# Design review: an antibody Fv against an Allisonella PAS domain

The site on this PAS domain-containing protein from Allisonella posed a mixed chemical problem. Its strands presented aliphatic and aromatic side chains alongside amides, histidines and basic residues. A binder had to cover the nonpolar surface while replacing the hydrogen bonds that any buried polar groups had made with water.

Target sequence: MPAALVICEANYQGRILFANQDAEQLYGCKDTSSPWMGKRWVDMIAPEEIPRVLAAIKTYRNRHGTKDMNGEYPGPRRPISLHLIKADGSRRKVNTLGRIVYNQHYGKIMFVLMFES

Starting Fv: VH: QVQLQQSGAEVKKPGESLKISCEASGYNQDFYIYGWVRQMPGKGLEWMGIILLLSGDKRYSPPFQGQVTITADRSITTAYLEWSSLKASDTAMYYCARESLFSPGSYSQPWGQGTLVTVSS VL: DIQMTQSPDSLAVSLGERATINCESSQTVLNEDEGKNFLAWYQQKPGQPPKLLISWASRRASGVPDRFSGSGSGTSFTLTISSLQAEDVAVYYCQQSKYYPATFGQGTRLEIK

Backbone model:
């Protein structure tokens, strides 16, 4: 099943490391150039929502300080709703589910599934 | 099963350029990180840098920043290590190693067989 | 960069005897968020690439014999081979991965006495 996926560093201004084609379609990109090249996740969402989203991410990180045996954090508890800023400047409401995993080269990274509801 | 196949040994002179390769065979995923490790003769191991195959995002260890270039060709699942101008001090064994972005409990495996680079007048 | 210092630089141990290799880091490698020590041990046999033995200070990698064990916390770590086999002749490296770049110890050469 296709799903919109973004991978980013799991910190307040983490860089976007990857976004799949379904995530590009949610942003409304008109060309094949990714609008997130060289961007941080905060650059892609409605600015007024950033404080709320940061608080939610911080809470999630604090609850998931211990990994299971496979090196994975526990799954997300509930979606975080937010508005993407599309390529044309309009907004799109999405729900996001994240999972934090640790990597020795990147530190904590977050895998974010995005979907419209 | 994935194996990492590195390009063959090289004998070069100072000032020459060189590009060595590390190709993954078998099943592969774009979420793999490929790293390069130097082992100078009789010395230990040093991480040089890494590249995330999917996006081309790369990081260099400080002593190697500006000294080498790490690249990848996603279409053939191959990472490269390149020198624009070799020095005698670049004489070393060079290993590539792979790691899944999703599997942080395994620090690095598999490793390639190594590429011996000899730089001498 | 975090300095990793191993001791001894080399040792010779009789077959079937215990070998002990120590690793000291210049800073703690305990990751508070994970509750784990980001310390690995690698084995490198002559002419071969390194092979992962131990991750998180004490977790054996798949296929690693039970005679290999790791212990320690914070800044001080130990690799123990409980009954040395001939195939264990190698150079052993510790590696920290709490701080970028990951760094290796200088290595410990293990030989049969």
């Amino acid at each position: 099943m296709p799903a919109a996926l973004v991978i980013c560093e799991a910190n307040y201004q983490g860089r976007i490391l990857f976004a799949n084609q379904d995530a590009e379609q949610l942003y409304g990109c008109k060309d094949t150039s990714s609008p997130w090249m060289g961007k941080r996740w905060v650059d892609m969402i409605a600015p007024e929502e950033i404080p709320r989203v940061l608080a939610a991410i911080k809470t999630y990180r604090n609850r998931h300080g211990t990994k299971d045996m496979n090196g994975e954090y526990p799954g997300p508890r509930r979606p975080i709703s937010l508005h993407l800023i599309k390529a044309d400047g309009s907004r799109r409401k999405v729900n996001t589910l994240g999972r934090i995993v640790y990597n020795q080269h990147y530190g904590k990274i977050m895998f974010v599934l995005m979907f419209e509801s | 099963q994935v194996q990492l196949q590195q390009s063959g040994a090289e004998v070069k002179k100072p000032g020459e350029s060189l590009k060595i390769s590390c190709e993954a065979s078998g099943y592969n995923q774009d979420f793999y990180i490929y790293g390069w490790v130097r082992q100078m003769p009789g010395k230990g191991l040093e991480w040089m840098g890494i590249i995330l195959l999917l996006s081309g995002d790369k990081r260099y260890s400080p002593p190697f920043q500006g000294q080498v270039t790490i690249t990848a060709d996603r279409s053939i699942t191959t990472a490269y290590l390149e020198w624009s101008s070799l020095k005698a001090s670049d004489t070393a064994m060079y290993y590539c190693a792979r790691e899944s972005l999703f599997s942080p409990g395994s620090y690095s495996q598999p490793w390639g067989q190594g590429t011996l680079v000899t730089v001498s007048s | 960069d975090i300095q990793m210092t191993q001791s001894p630089d080399s040792l010779a141990v009789s077959l079937g005897e215990r070998a002990t290799i120590n690793c000291e880091s210049s800073q703690t490698v305990l990751n508070e968020d994970e509750g784990k020590n980001f310390l690995a041990w690698y084995q490198q046999k002559p002419g071969q690439p390194p092979k992962l033995l131990i991750s998180w200070a004490s977790r054996r990698a798949s296929g690693v014999p039970d005679r290999f064990s790791g212990s320690g916390s914070g800044t001080s770590f130990t690799l123990t081979i409980s009954s040395l086999q001939a195939e264990d002749v190698a150079v052993y490296y510790c590696q920290q991965s709490k701080y970028y770049p990951a760094t290796f110890g200088q290595g410990t050469r293990l030989e049969i006495k």

All structures and outcomes here are computed predictions, untested by experiment. Numbering runs sequentially along each chain and follows no antibody scheme. Binder residues are labelled heavy or light. Each mutant was built from and compared with the baseline, the best design up to that point. The first baseline was the starting Fv, which could not be placed reliably on the target.

## 1. Heavy L101A and light G35P

With heavy L101A and light G35P in place, predicted binding fell. The substitutions shortened a nonpolar side chain in CDR-H3 and restricted the backbone of CDR-L1. Neither design had a dependable pose, so no contact explained the loss.

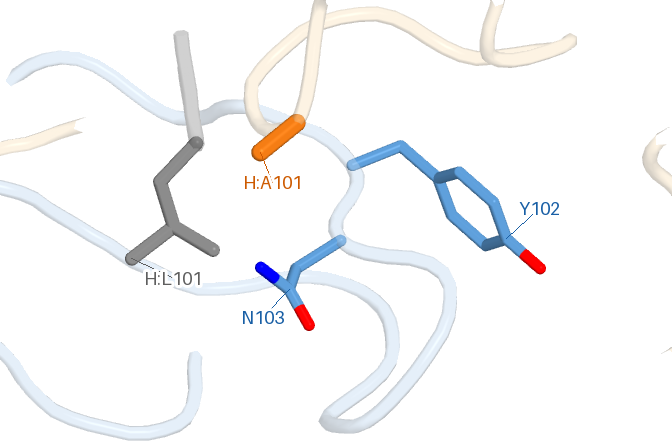
Heavy L101A near target Y102 and N103, with the old binder laid onto the new pose (old side chain gray, new orange, target blue). The close-ups each come from a single predicted structure, whose polar contacts are dashed; only those that persist from model to model count as bonds in the text.

## 2. Heavy S55Y and S100G

Heavy S55Y and S100G pushed modelled binding downward. One put a large ring in CDR-H2, and the other removed a side chain from CDR-H3. Crowding or extra loop flexibility could have been responsible, but the placement was too uncertain to tell.

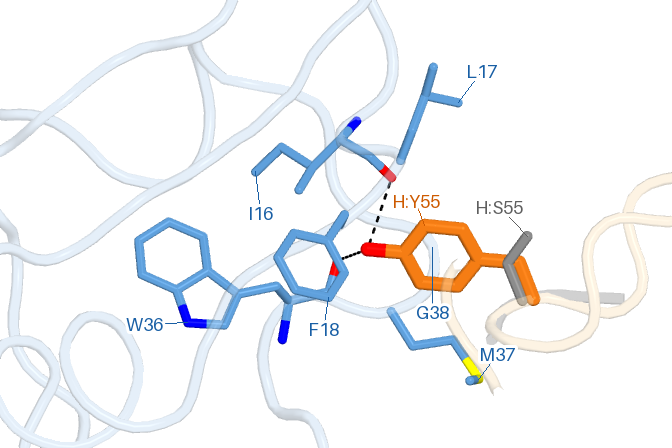
Heavy S55Y near target L17, F18 and M37, with the old binder superimposed on the new pose.

## 3. Heavy L52I, L54Y and L101Q with light E34Q

On this prediction, heavy L52I, L54Y and L101Q with light E34Q made binding weaker. They reshaped two nonpolar CDR-H2 residues, made CDR-H3 more polar and removed a negative charge from CDR-L1. No trustworthy contacts were available to separate these effects.

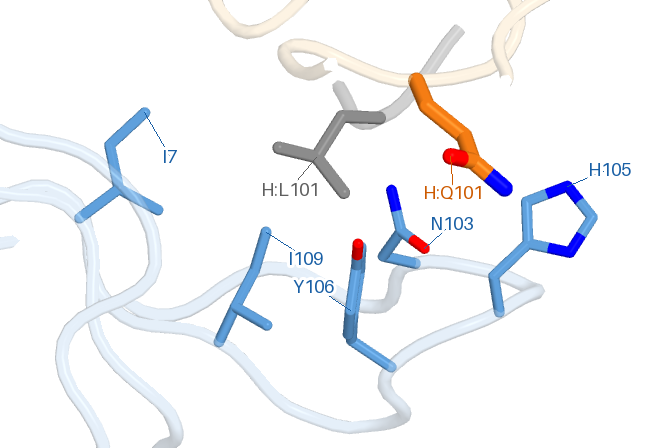
Heavy L101Q among target I7, N103, H105, Y106 and I109.

## 4. Light S97R

Benchmarked against the baseline, the light S97R mutant ranked lower for predicted binding. This lone substitution suggested that a long, cationic side chain suited this CDR-L3 position less than a small hydroxyl did, although the pose remained unresolved.

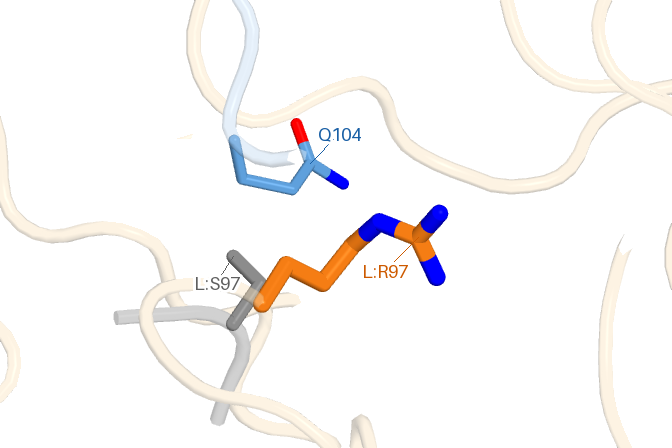
Light S97R beside target Q104, with the old binder overlaid on the new pose.

## 5. Heavy I33T and D57F with light G35N and S97R

This mutant combined heavy I33T and D57F with light G35N and S97R. Relative to the baseline, its computed affinity was lowered. It repeated the unfavorable arginine, added polar groups to CDR-H1 and CDR-L1, and exchanged a CDR-H2 acid for a ring. Without a reliable pose, the cause stayed open.

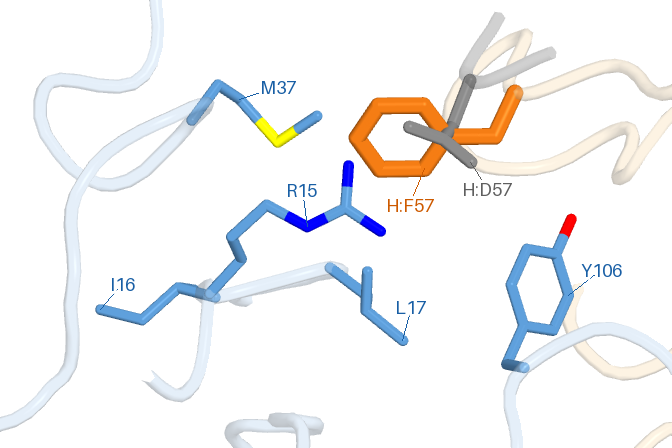
Heavy D57F near target R15, L17, M37 and Y106.

## 6. Heavy D57R and P104L with light S97W and Y100I

Heavy D57R and P104L came with light S97W and Y100I, and predicted affinity worsened. A charge reversal in CDR-H2 accompanied changes of shape in both CDR3 loops, again with no interpretable contacts. The starting Fv remained the baseline.

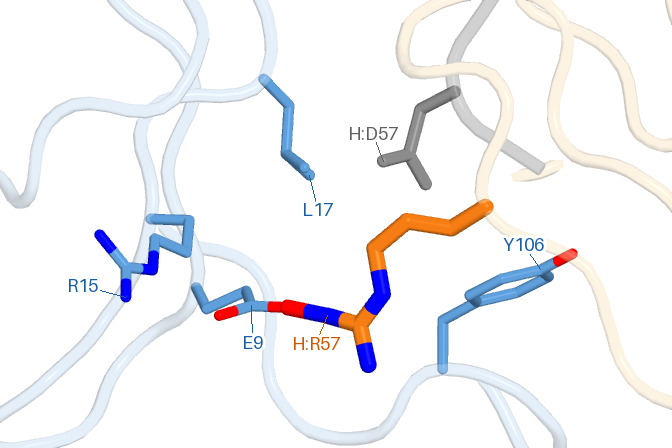
Heavy D57R near target E9, R15, L17 and Y106.

## 7. Heavy P104D and G105E

With heavy P104D and G105E in place, predicted binding rose, and both were carried forward. The Fv now had a credible pose. In CDR-H3, heavy D104 lay against target V101 and hydrogen-bonded to the backbone of target Y102, while heavy E105 only grazed target Y102, N103 and Q104.

Replacing proline and glycine probably changed the loop's preferred shape, and two acids may have suited a site bearing several basic residues. Heavy D104 made the firmer contacts, but neither substitution was tested alone.

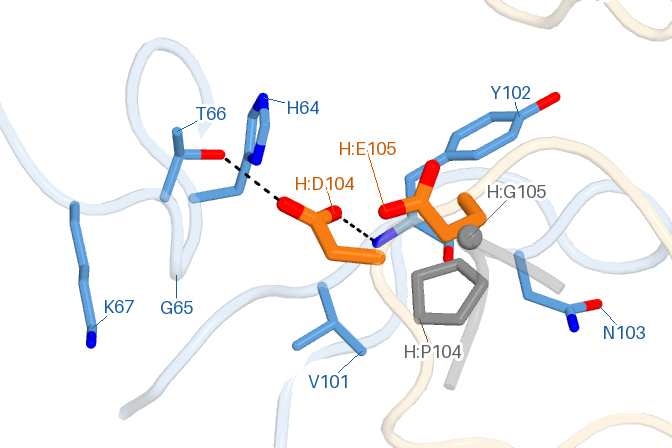
Heavy P104D and G105E near target H64, K67, V101, Y102 and N103.

## 8. Heavy L52D and D104H

Heavy L52D and D104H pushed modelled binding sharply downward, and the pose became uncertain again. Histidine replaced the aspartate that had bonded to the target Y102 backbone. Heavy L52 had only brushed target L17 and Y106, but a charge in those largely nonpolar surroundings could have been costly to desolvate. Either might explain the loss, and neither was kept.

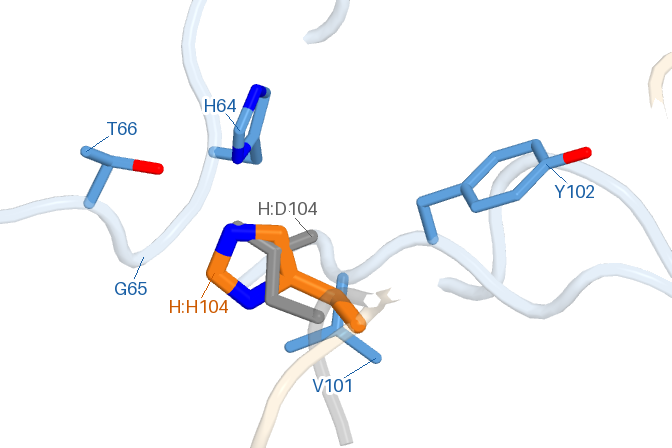
Heavy D104H near target H64, V101 and Y102, with the mutant laid onto the earlier pose.

## 9. Heavy I33L and D57R with light F38K and W56F

On this prediction, heavy I33L and D57R with light F38K and W56F made binding much weaker. In the baseline, heavy D57 formed a salt bridge with target R15 and a hydrogen bond to target Y106, against which heavy I33 also rested. Light F38 leaned on target Y102, and light W56 just reached it.

The mutant had no reliable pose. Repulsion from target R15 and reduced aromatic cover for target Y102 were both plausible causes.

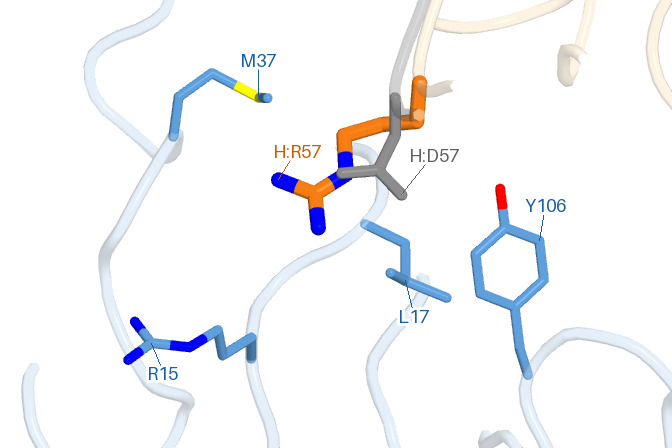
Heavy D57R beside target R15, L17, M37 and Y106.

## 10. Heavy L54V and light A102P

Benchmarked against the baseline, the mutant with heavy L54V and light A102P ranked higher for predicted binding and replaced it. Heavy V54 kept the contact that leucine had made with target F18. In CDR-L3, light A102 had scarcely reached target Q104, whereas proline sat against both target Q104 and H105. Heavy E99 also gained a hydrogen bond to target H105.

The proline ring may have filled space beside this target loop, though a contribution from the valine could not be excluded.

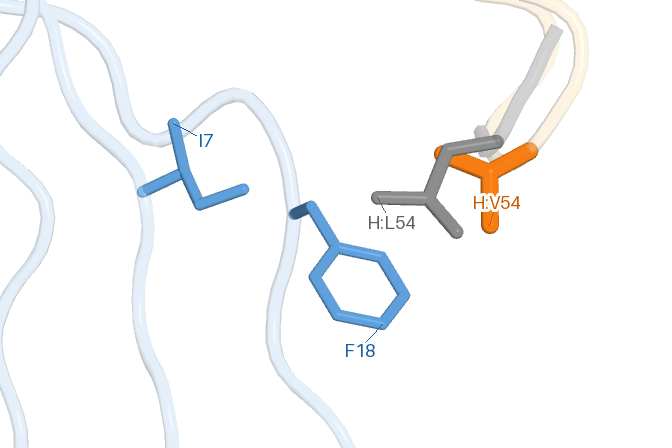
Heavy L54V beside target I7 and F18.

## 11. Light Y99S

The substitution here was light Y99S. Relative to the baseline, expected affinity was about the same, and tyrosine was retained. Neither residue at this CDR-L3 position held a steady target contact.

Elsewhere, heavy F102 gained contact with target I7 and light D33 engaged target Y102. Heavy L101 lost target F111, and light S97 lost its backbone hydrogen bond to target Y102. These shifts may have offset one another.

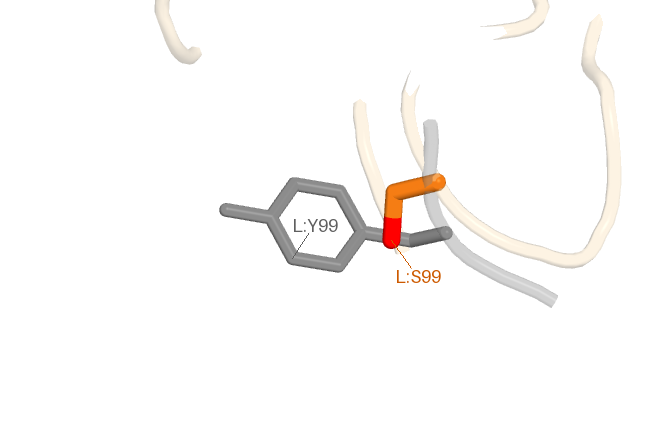
Light Y99S, with no target residue close enough to be drawn.

## 12. Heavy Y34I with light N31D, K98R and Y100F

Heavy Y34I came with light N31D, K98R and Y100F. Predicted affinity improved, and all four entered the baseline. Direct contacts explained little. Heavy position 34 had no steady contact before or after, and light D31 lost the asparagine's faint contact with target K108. Light R98 still only skimmed target Y102, and light F100 covered target H105 as tyrosine had, suggesting the hydroxyl was dispensable.

Elsewhere, heavy F31 gained packing with target L5 and heavy S55 with target F18, while heavy L101 lost target I7. The benefit may have come from a small shift in seating.

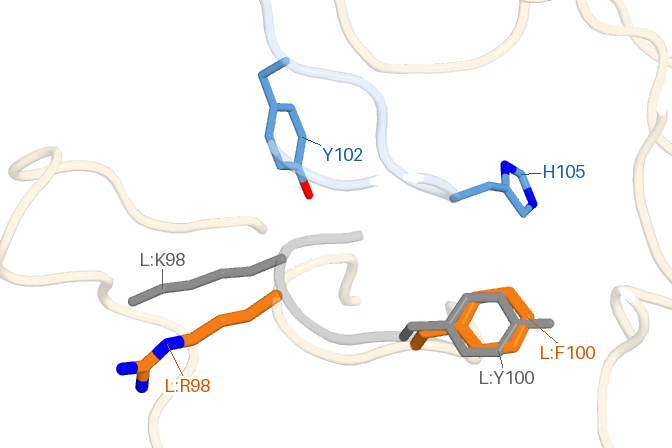
Light Y100F and K98R near target Y102 and H105.

## 13. Heavy L101Y and light W56L

With heavy L101Y and light W56L in place, predicted binding fell steeply. Heavy L101 had nestled against target N103, I109 and F111, and tyrosine kept only the latter two. In CDR-L2, light W56 had rested on target Y102, a contact that leucine did not sustain. Tyrosine may have been too bulky at one position, or leucine too small at the other. Both were dropped.

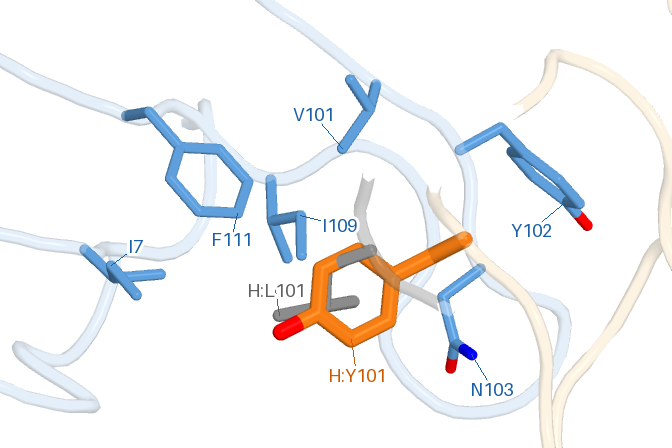
Heavy L101Y among target I7, N103, I109 and F111.

## 14. Heavy F102L

Heavy F102L left modelled binding basically where it was. Both side chains lay against target F111, suggesting that this CDR-H3 contact needed nonpolar surface more than an aromatic ring. The baseline kept phenylalanine.

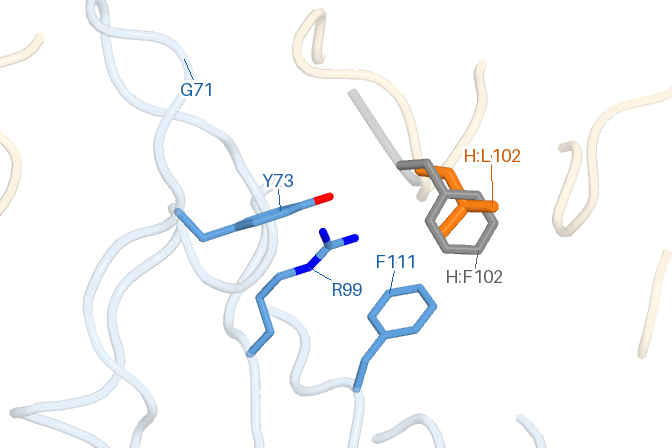
Heavy F102L near target G71, Y73, R99 and F111.

## 15. Heavy I33P, I50L, R59A and L101M

On this prediction, heavy I33P, I50L, R59A and L101M made binding far weaker, and no dependable pose remained. Heavy I33, I50 and R59 had all bordered target Y106, and the arginine had hydrogen-bonded to the target H105 backbone.

Alanine removed a like charge near target R15 but could not supply that side-chain bond. Proline may also have distorted CDR-H1, and methionine may have fitted the target strands poorly. The effects could not be separated.

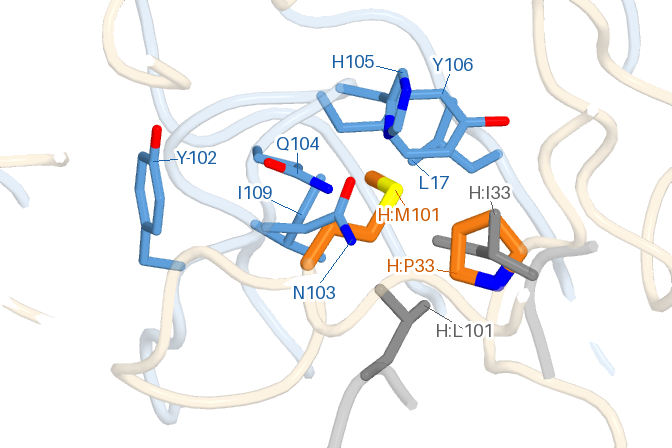
Heavy L101M and I33P near target N103, H105, Y106 and I109, with the mutant overlaid on the earlier pose.

## 16. Light F38Y

Benchmarked against the baseline, light F38Y ranked higher for predicted binding and was adopted. The CDR-L1 ring stayed against target Y102. Light S97 gained a hydrogen bond to that same target tyrosine, while light E34 lost packing with target K108.

The gain traced to a single added hydroxyl, yet light Y38 showed no hydrogen bond of its own to the target. It may have acted indirectly, by adjusting the residues around target Y102.

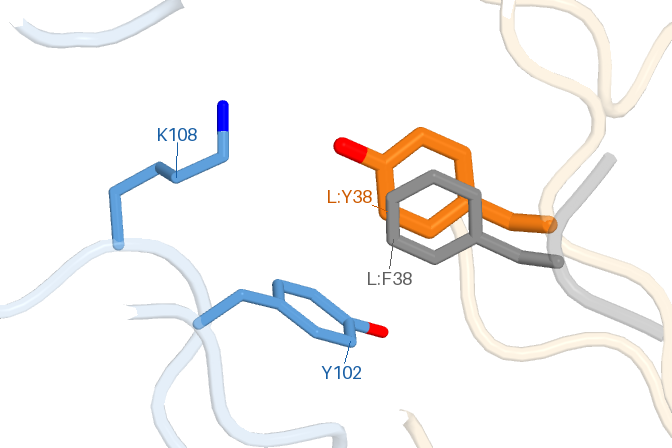
Light F38Y beside target Y102 and K108.

## 17. Heavy D57G and L101M

This mutant paired heavy D57G with L101M. Relative to the baseline, computed affinity was greatly lowered. Glycine lost the salt bridge to target R15 and the hydrogen bond to target Y106, leaving only a glancing contact with that ring. Heavy L101 had reached target I7, N103, I109 and F111, whereas methionine retained only I109. Both losses probably mattered, in unknown proportion, and neither substitution was kept.

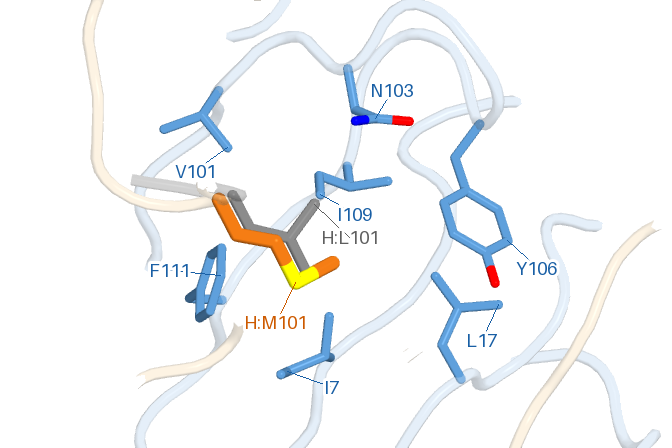
Heavy L101M among target I7, N103, I109 and F111.

## The resulting design

The best design was mutant 16: VH: QVQLQQSGAEVKKPGESLKISCEASGYNQDFYIIGWVRQMPGKGLEWMGIILLVSGDKRYSPPFQGQVTITADRSITTAYLEWSSLKASDTAMYYCARESLFSDESYSQPWGQGTLVTVSS VL: DIQMTQSPDSLAVSLGERATINCESSQTVLDEDEGKNYLAWYQQKPGQPPKLLISWASRRASGVPDRFSGSGSGTSFTLTISSLQAEDVAVYYCQQSRYFPPTFGQGTRLEIK

It carried heavy Y34I, L54V, P104D and G105E with light N31D, F38Y, K98R, Y100F and A102P. Its predicted binding was far better than that of the starting Fv, although confidence in the interface was only moderate.

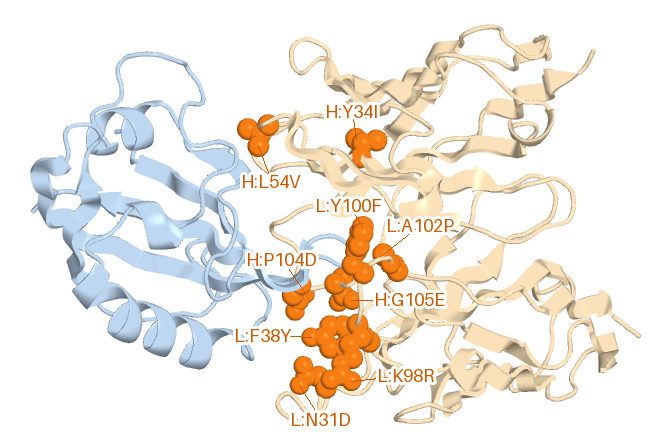
The final complex, with the target pale blue, the binder pale orange and side chains that differ from the start as orange spheres.

## What this target wants from a binder

The predictions favored a binder that enclosed the target segment from Y102 to Y106. Aromatic rings at light 38 and 56 met target Y102, with a small hydrogen-bonding serine at light 97. Heavy E99 bonded to target N103, Q104 and H105, and heavy S108 and light Q95 also partnered target Q104. Nonpolar heavy W47 and I50 and light F100 and P102 surrounded target H105. An acid at heavy 57 linked target R15 and Y106, with heavy I33 against the ring and heavy R59 bonded to the adjacent backbone. The acidic pair at heavy 104 and 105 accompanied the first credible pose, though neither was among the final contacts.

On the target's nonpolar strands, the models favored heavy L101 against I7, I109 and F111, heavy F31 across L5, I7, F18 and F111, and a compact heavy V54 on F18. Heavy 102 accepted phenylalanine or leucine, and light 99 tolerated serine.

The predictions disfavored arginine at light 97 in the starting Fv. Every mutant that replaced heavy I33, D57 or L101, or light W56, also fared worse, though always alongside other substitutions. The course they best supported was to preserve those side chains and to test small changes around them singly.